# Fitting a nanobody to the MPN domain of NE1464

A helical leucine, touched by five side chains of the starting nanobody, sits at the centre of this site on the MPN domain of the UPF0758 protein NE1464 from Nitrosomonas europaea.

Target sequence: IMDSPQSVRNYLCLSLKGKPYEVFVGIFLDARHRTIVTEELFNGTLTQASVYPREVVKRALYHNAAAMIFAHNHPSGIAEPSTADEILTQSLKQALALVDVKVLDHFVIGSSEVVSFAERGLI

Starting nanobody: QLQLVESGGGLVQAGGSLRLSCTASGSAFLMGWFRQGPGKEREFVAVIFVDDGETYYVDSVKGRFTISRDNAKNTLYLQMNSLKSEDTAVYYCAAVTDSPILPRLYWGKGTRVTVSS

Predicted structure:
């Protein structure tokens, strides 16, 4: 059960760390920022065309989410966000804004580090 | 760059009806309406998915407002029935472009709806 910001970060690390392929997850949050559900949005080689904003918007509406957090791992173990990660995040943020769903953060999970888009000023 | 041009706003009596239109200059995969009432934040009203026509509405307008689209004219509509004074607002058309590389959100300039008692 993920009921605090630290619990979410710890869960993401345990779930995504060390995987040999990229997994992109969305955490759907209610208006009080409590987790409604976590869904895998994509597995495999992550590109900006691999996660479809229209499908993410449909999932957010289905869950009646007020906000979202994204996370994915880098199989290389290097947690530095790529240009593709930044472009995808902005595309999702733009699409979700049309339905009044805020994107709070995007975490990149490496072998020994976790990078937050929000802490880097990328969101 | 996507241009959105709204029309159809005006003064209407409570209980009346009004239809808003929004013509888009390019492709979008998601189109919708927001509104901003006097002294209020802009709020979501309705959205339509261009590819399958699926729609979603804010609870306060369900059963009274209908969003629709004419694909041939690239025009979005909002049919507003049983209007109430709290529906008074500037209504904005919004769209997210159908770009495989960089979908972007664009806004129209808005059209004013005033519901009198």
């Amino acid at each position: 059960i993920m009921d605090s910001p630290q619990s979410v970060r710890n869960y993401l690390c345990l779930s995504l760390k060390g995987k040999p392929y990229e997994v992109f997850v969305g955490i759907f949050l209610d208006a009080r920022h409590r987790t409604i559900v976590t869904e895998e949005l994509f597995n495999g080689t992550l590109t900006q065309a691999s996660v479809y904003p229209r499908e993410v918007v449909k999932r957010a509406l289905y869950h009646n989410a007020a906000a979202m957090i994204f996370a994915h791992n880098h199989p290389s173990g290097i947690a530095e966000p790529s240009t593709a990660d930044e472009i995808l995040t902005q595309s999702l943020k733009q699409a979700l804004a049309l339905v009044d769903v805020k994107v709070l953060d995007h975490f990149v999970i490496g072998s020994s580090e976790v990078v937050s888009f929000a802490e880097r000023g990328l969101i | 760059q996507l241009q959105l041009v709204e029309s159809g706003g005006g003064l209407v009596q409570a209980g009346g009806s009004l239809r808003l239109s929004c013509t888009a200059s390019g492709s979008a995969f998601l189109m919708g309406w927001f509104r901003q009432g006097p002294g209020k934040e802009r709020e979501f009203v309705a959205v339509i998915f261009v590819d399958d026509g699926e729609t979603y509405y804010v609870d306060s307008v369900k059963g009274r407002f209908t969003i629709s689209r004419d694909n041939a004219k690239n025009t979005l509509y909002l049919q507003m029935n049983s209007l109430k004074s709290e529906d008074t607002a500037v209504y904005y058309c919004a769209a997210v472009t159908d770009s495989p590389i960089l979908p972007r959100l664009y806004w129209g300039k808005g059209t004013r709806v005033t519901v009198s008692s």

That leucine is target L98, and nearby lie the target's hydrophobic V57, L61 and V99 and positively charged R54 and K58. Numbering is sequential along each chain, with no antibody scheme. Mutations are always in the binder, and "the reference" is the best design so far. All structures and outcomes are computed predictions, untested by experiment.

## 1. F49Q+P103Q

Problem: Binder F49 touches target V57, K58 and L61; binder P103 touches target P53 and S91. Does F49Q+P103Q bind worse than the starting design?

Solution: Yes, far worse in prediction. No reliable pose emerges, perhaps because polar glutamines replace hydrophobic contacts.

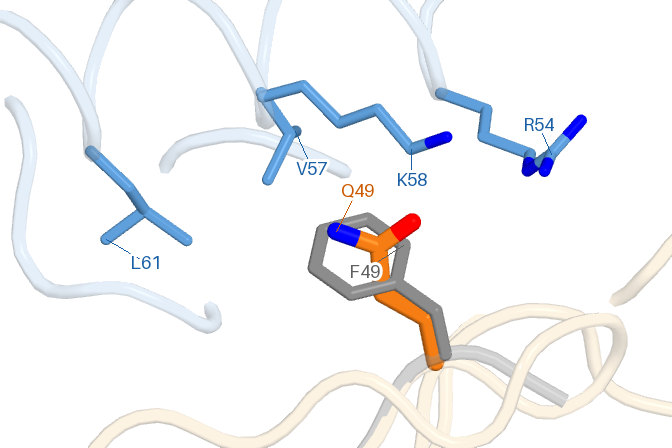
F49Q beside target R54, V57, K58 and L61, with the old side chain gray, the new orange and the target blue. In every panel, a dashed line is a polar contact in that particular model; some don't hold up in repeat predictions, and the text doesn't count them.

## 2. S99A

Problem: Binder S99 makes no lasting target contact. How does S99A affect binding?

Solution: Favourably: predicted binding improves, and this becomes the reference. Alanine makes no lasting contact either, leaving the gain unexplained.

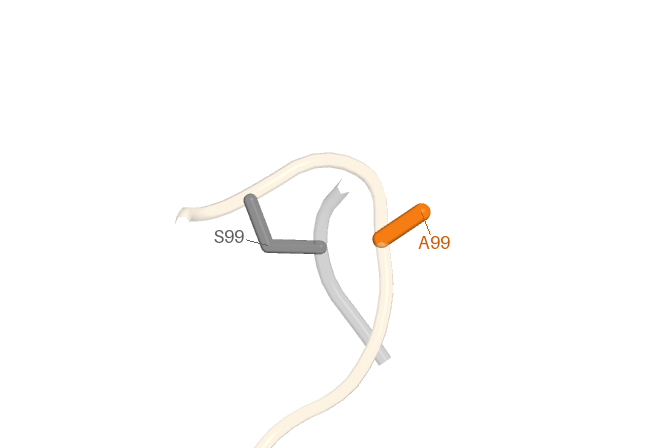
S99A, with no target residue close enough to draw.

## 3. I101E+P103V

Problem: Binder I101 has no steady partner, while P103 meets target S91. Would I101E+P103V bind more weakly or more strongly?

Solution: Much more strongly, by prediction, and both mutations carry forward. Glutamate finds no steady partner, valine still meets target S91, and binder L102 leaves target I87. Removing proline may free the loop's backbone, though this variant isolates neither mutation.

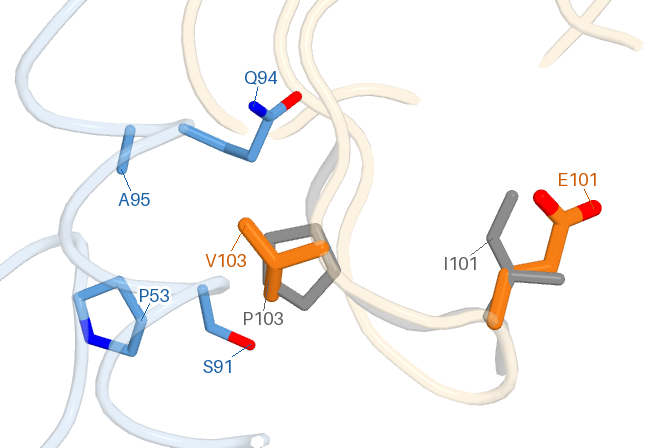
I101E+P103V near target P53, S91, Q94 and A95.

## 4. L30Y+D51E

Problem: Binder L30 touches target V57 and L98; binder D51 forms a salt bridge with target R54. What is the consequence of L30Y+D51E?

Solution: Greatly reduced predicted binding. Glutamate keeps the bridge and tyrosine adds target R54 and A95, but binder F29 loses target P53. The ring may crowd its neighbours.

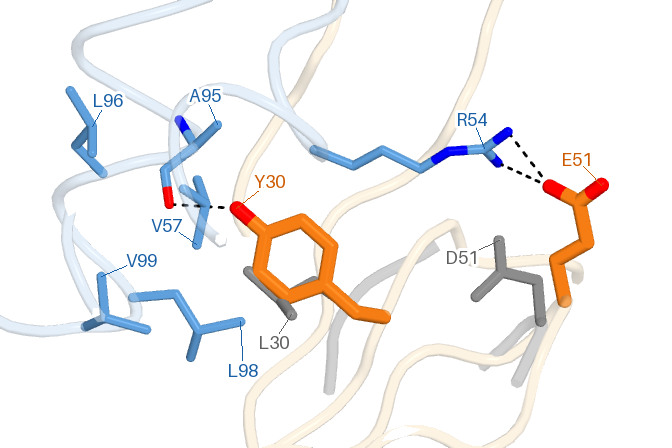
L30Y+D51E near target R54, V57, A95 and L98.

## 5. E54D+T97D

Problem: Binder E54 pairs with target K58; binder T97 has no steady partner. Does E54D+T97D bind worse than the reference?

Solution: No, it is predicted to bind better and becomes the reference. The salt bridge persists and binder D97 remains unpartnered. Binder E101 gains a backbone hydrogen bond to target S91, and binder L102 reaches target Q90 and S91, suggesting a better-seated loop.

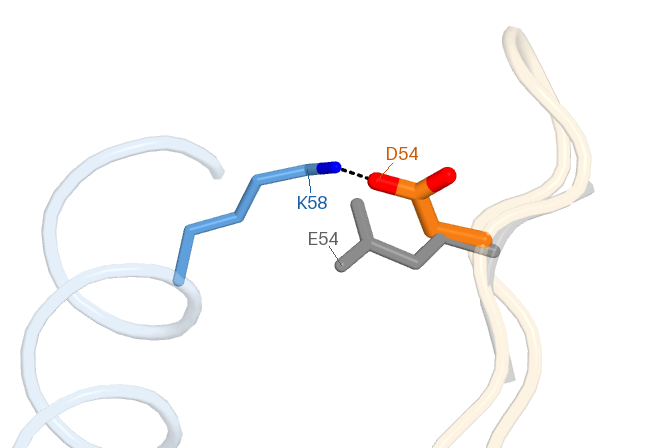
E54D beside target K58.

## 6. G32A

Problem: Binder G32 only grazes target L98. What effect does G32A have?

Solution: A very unfavourable one in prediction. Alanine contacts target L98, but binder V47 and A94 lose it, and binder L105 loses its hydrogen bond to target Q94. Glycine probably leaves room for the central leucine.

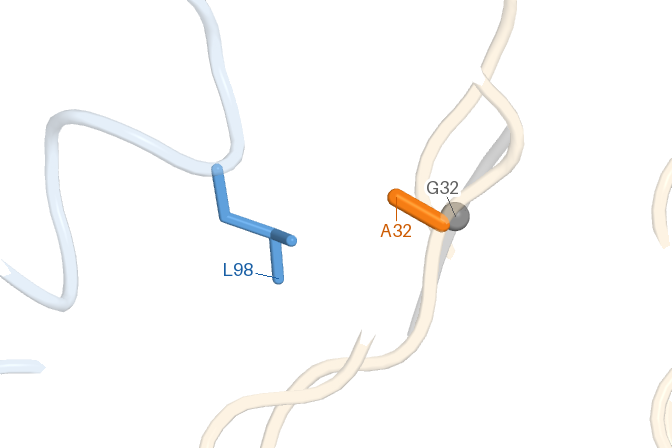
G32A beside target L98.

## 7. V96I

Problem: Binder V96 rests against target A95 and L98. Would V96I be weaker or stronger?

Solution: Weaker, by prediction. Isoleucine keeps both partners, so the contacts offer no explanation; its extra carbon may fit less comfortably.

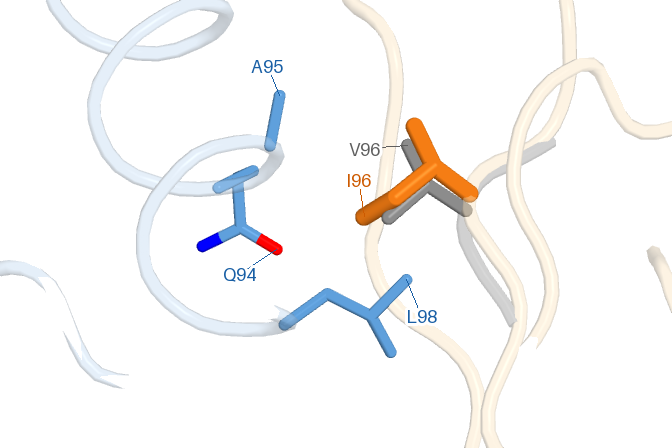
V96I beside target Q94, A95 and L98.

## 8. F49L+L102Y

Problem: Binder F49 spans target R54, V57, K58 and L61; binder L102 touches target Q90 and S91. What follows from F49L+L102Y?

Solution: Sharply reduced predicted binding. Leucine keeps only target L61, tyrosine moves to target I87 and L88, and both salt bridges to target K58 vanish. Losing the broad phenyl ring may unsettle them.

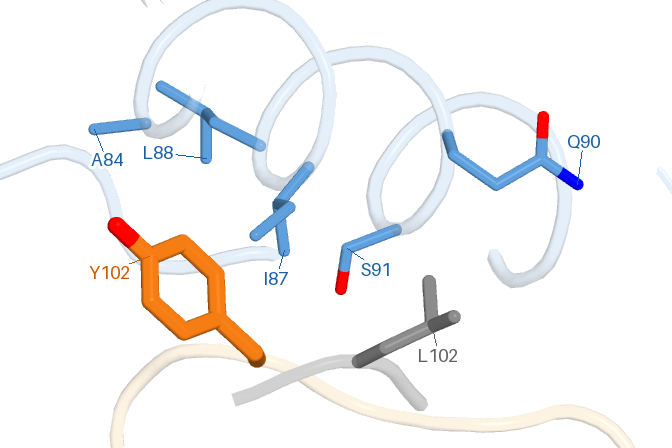
L102Y near target I87, L88, Q90 and S91.

## 9. D52W+Y56M

Problem: Binder D52 pairs with target R54 and K58; binder Y56 touches target L61. Is D52W+Y56M a worse binder?

Solution: Yes, it is modelled as far worse. Methionine retains target L61 and tryptophan lies against target K58, but the salt bridges from binder positions 52 and 54 disappear. Lost charge pairing is a likely cause.

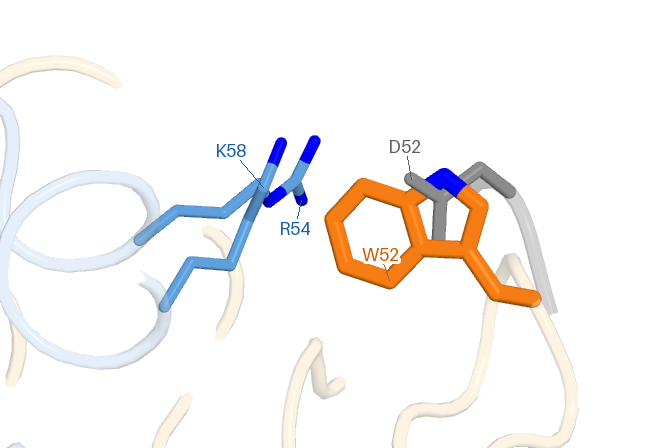
D52W beside target R54 and K58.

## 10. V96F+L105E

Problem: Binder V96 touches target A95 and L98. Binder L105 touches target Q94, A97 and L98, with a backbone hydrogen bond to the first. How does V96F+L105E affect binding?

Solution: Unfavourably: predicted binding suffers heavily. The pose shifts, and both new residues keep only target L98. Added bulk and charge probably suit this hydrophobic patch poorly.

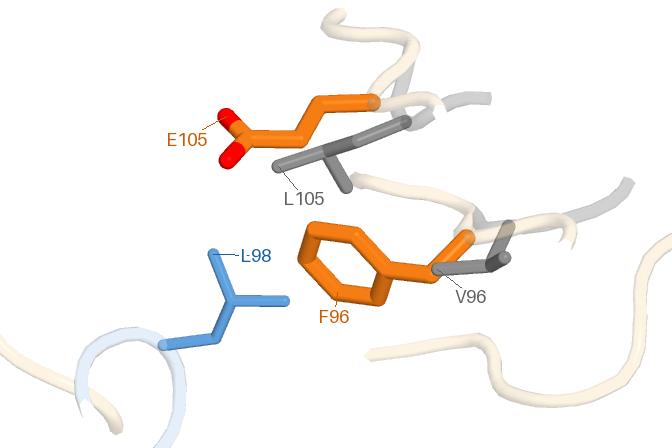
V96F+L105E beside target L98, with the old binder laid onto the new pose.

## 11. F49L+V103I

Problem: Binder F49 covers target R54, V57, K58 and L61. Binder V103 meets target S91 through packing and a backbone hydrogen bond. Would F49L+V103I be weaker or stronger?

Solution: Much weaker, in prediction. Isoleucine keeps valine's contacts and adds target P53, while leucine loses target R54 and V57, and binder D54 loses its bridge. Reduced coverage of the helix may contribute.

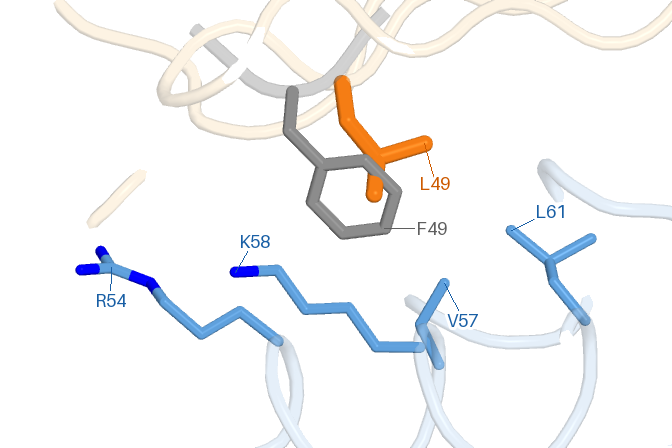
F49L beside target R54, V57, K58 and L61.

## 12. D54E+E101I

Problem: Binder D54 pairs with target K58; binder E101 has a backbone hydrogen bond to target S91. What is the consequence of D54E+E101I?

Solution: Essentially unaltered predicted binding, so the reference stays. Both interactions survive, and isoleucine adds target Q48. These reversions hint that P103V and T97D mattered more in their earlier pairs.

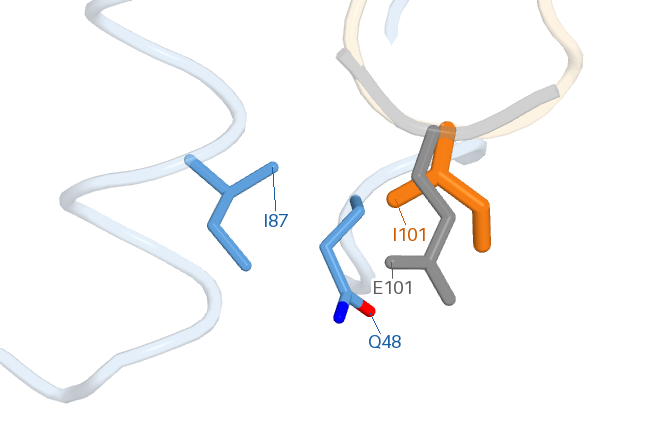
E101I near target Q48 and I87.

## 13. V47L+R104K

Problem: Binder V47 touches target L98 and V99; binder R104 brushes target Q94. Does V47L+R104K bind worse?

Solution: Yes, far worse by computation. Lysine remains peripheral, but leucine trades target L98 for L61, and binder F44 and A94 lose target V99 and L98 respectively. Crowding at binder position 47 seems plausible.

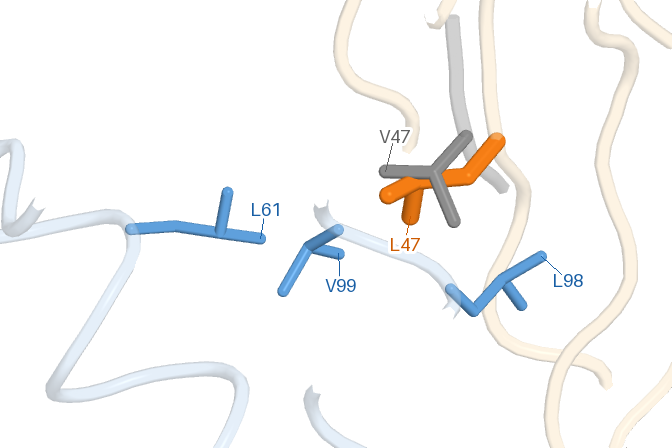
V47L beside target L61, L98 and V99.

## 14. F49T+V103N

Problem: Binder F49 lies across target R54, V57, K58 and L61; binder V103 holds target S91. What effect does F49T+V103N have?

Solution: A strongly unfavourable one, as modelled. Asparagine preserves valine's contacts, but threonine reaches only target K58, and binder L102 loses target S91. The missing ring is again a suspect, though never tested alone.

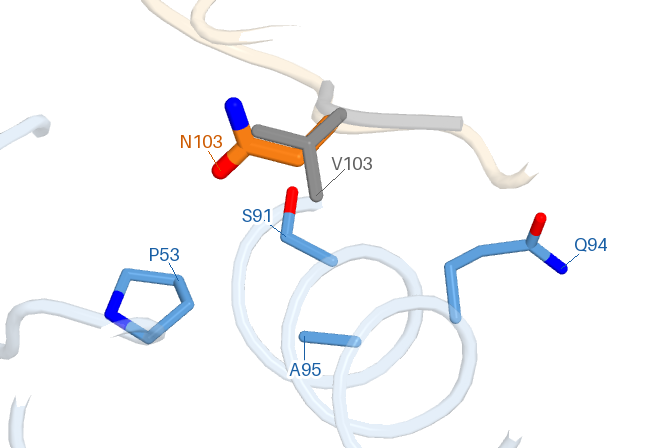
V103N near target P53, S91, Q94 and A95.

## 15. M31L+V103L

Problem: Binder M31 skims target L98; binder V103 sits against target S91. Would M31L+V103L be weaker or stronger?

Solution: Much weaker, by prediction. Binder L31 stays marginal and L103 adds target P53, while binder L102 loses target S91 and binder L105 its hydrogen bond. The longer side chain at 103 may displace the loop.

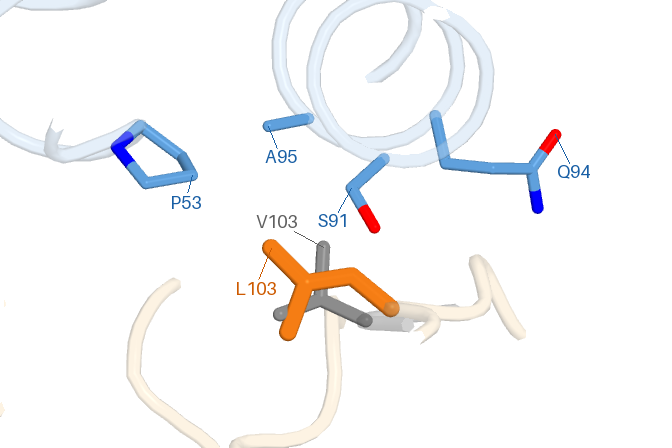
V103L near target P53, S91, Q94 and A95.

## 16. V47Y

Problem: Binder V47 contacts target L98 and V99. What follows from V47Y?

Solution: Greatly reduced predicted binding. Tyrosine adds target L61, but binder L30 and F44 lose target V57 and V99 respectively. As with leucine here, extra bulk appears to push neighbours away.

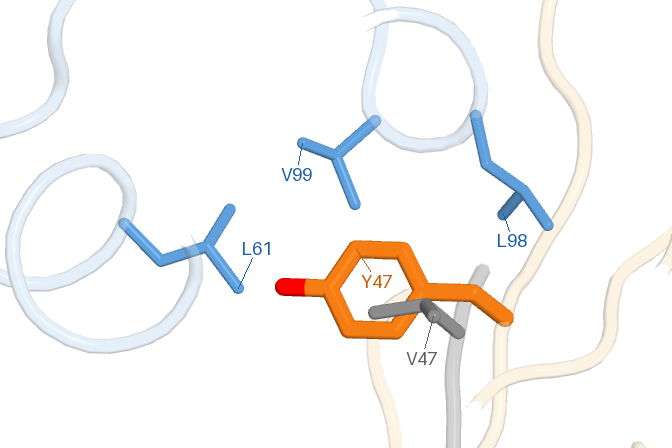
V47Y beside target L61, L98 and V99.

## 17. V103P

Problem: Binder V103 touches target S91 and makes a backbone hydrogen bond to it. Does V103P bind worse?

Solution: Yes, it is predicted to bind far worse. Proline keeps the packing but loses the bond, and binder F29, A94 and L105 each lose a contact. Its rigid ring and missing backbone NH probably explain why.

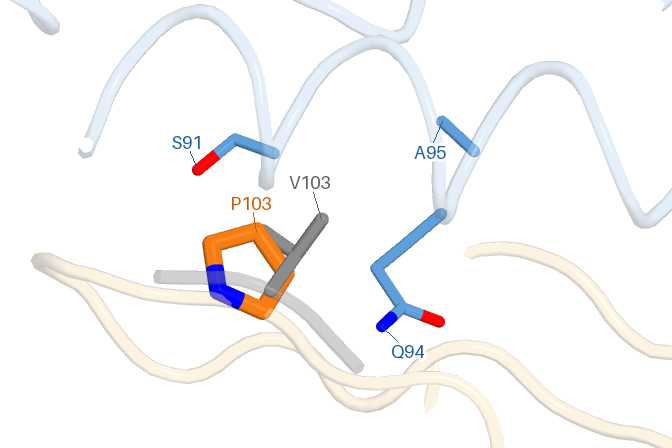
V103P near target S91, Q94 and A95.

## What this target wants

The best design is variant 5, carrying E54D+T97D+S99A+I101E+P103V. It is predicted to bind far better than the start, with a confidently modelled interface.

Final nanobody: QLQLVESGGGLVQAGGSLRLSCTASGSAFLMGWFRQGPGKEREFVAVIFVDDGDTYYVDSVKGRFTISRDNAKNTLYLQMNSLKSEDTAVYYCAAVDDAPELVRLYWGKGTRVTVSS

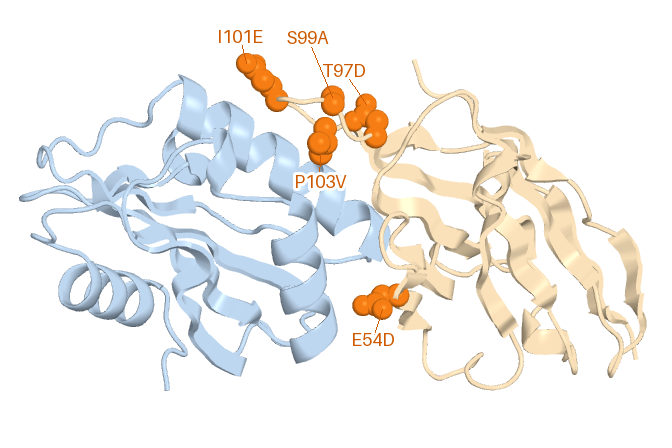
The final complex, with the target pale blue, the binder pale orange and side chains changed from the start as orange spheres.

The predictions favour a close hydrophobic fit around target L98 and V99, supplied by binder L30, F34, F44, V47, A94, V96 and L105. Keep glycine at binder position 32 and valines at 47 and 96: enlarging any of them hurts predicted binding, even when it adds contacts.

On the neighbouring helix, they favour the binder's aromatic F49 across target V57 and L61, with acidic residues at binder positions 51, 52 and 54 facing target R54 and K58. Avoid giving up that ring or those charges, though the evidence comes from paired mutations.

Along target S91 and Q94, they favour backbone hydrogen bonds involving binder positions 101, 103 and 105. Position 101 appears tolerant, whereas 103 does best with valine and poorly with proline. Finally, alanine at binder position 99 improves predicted binding without any steady contact, so residues just outside the interface also deserve attention.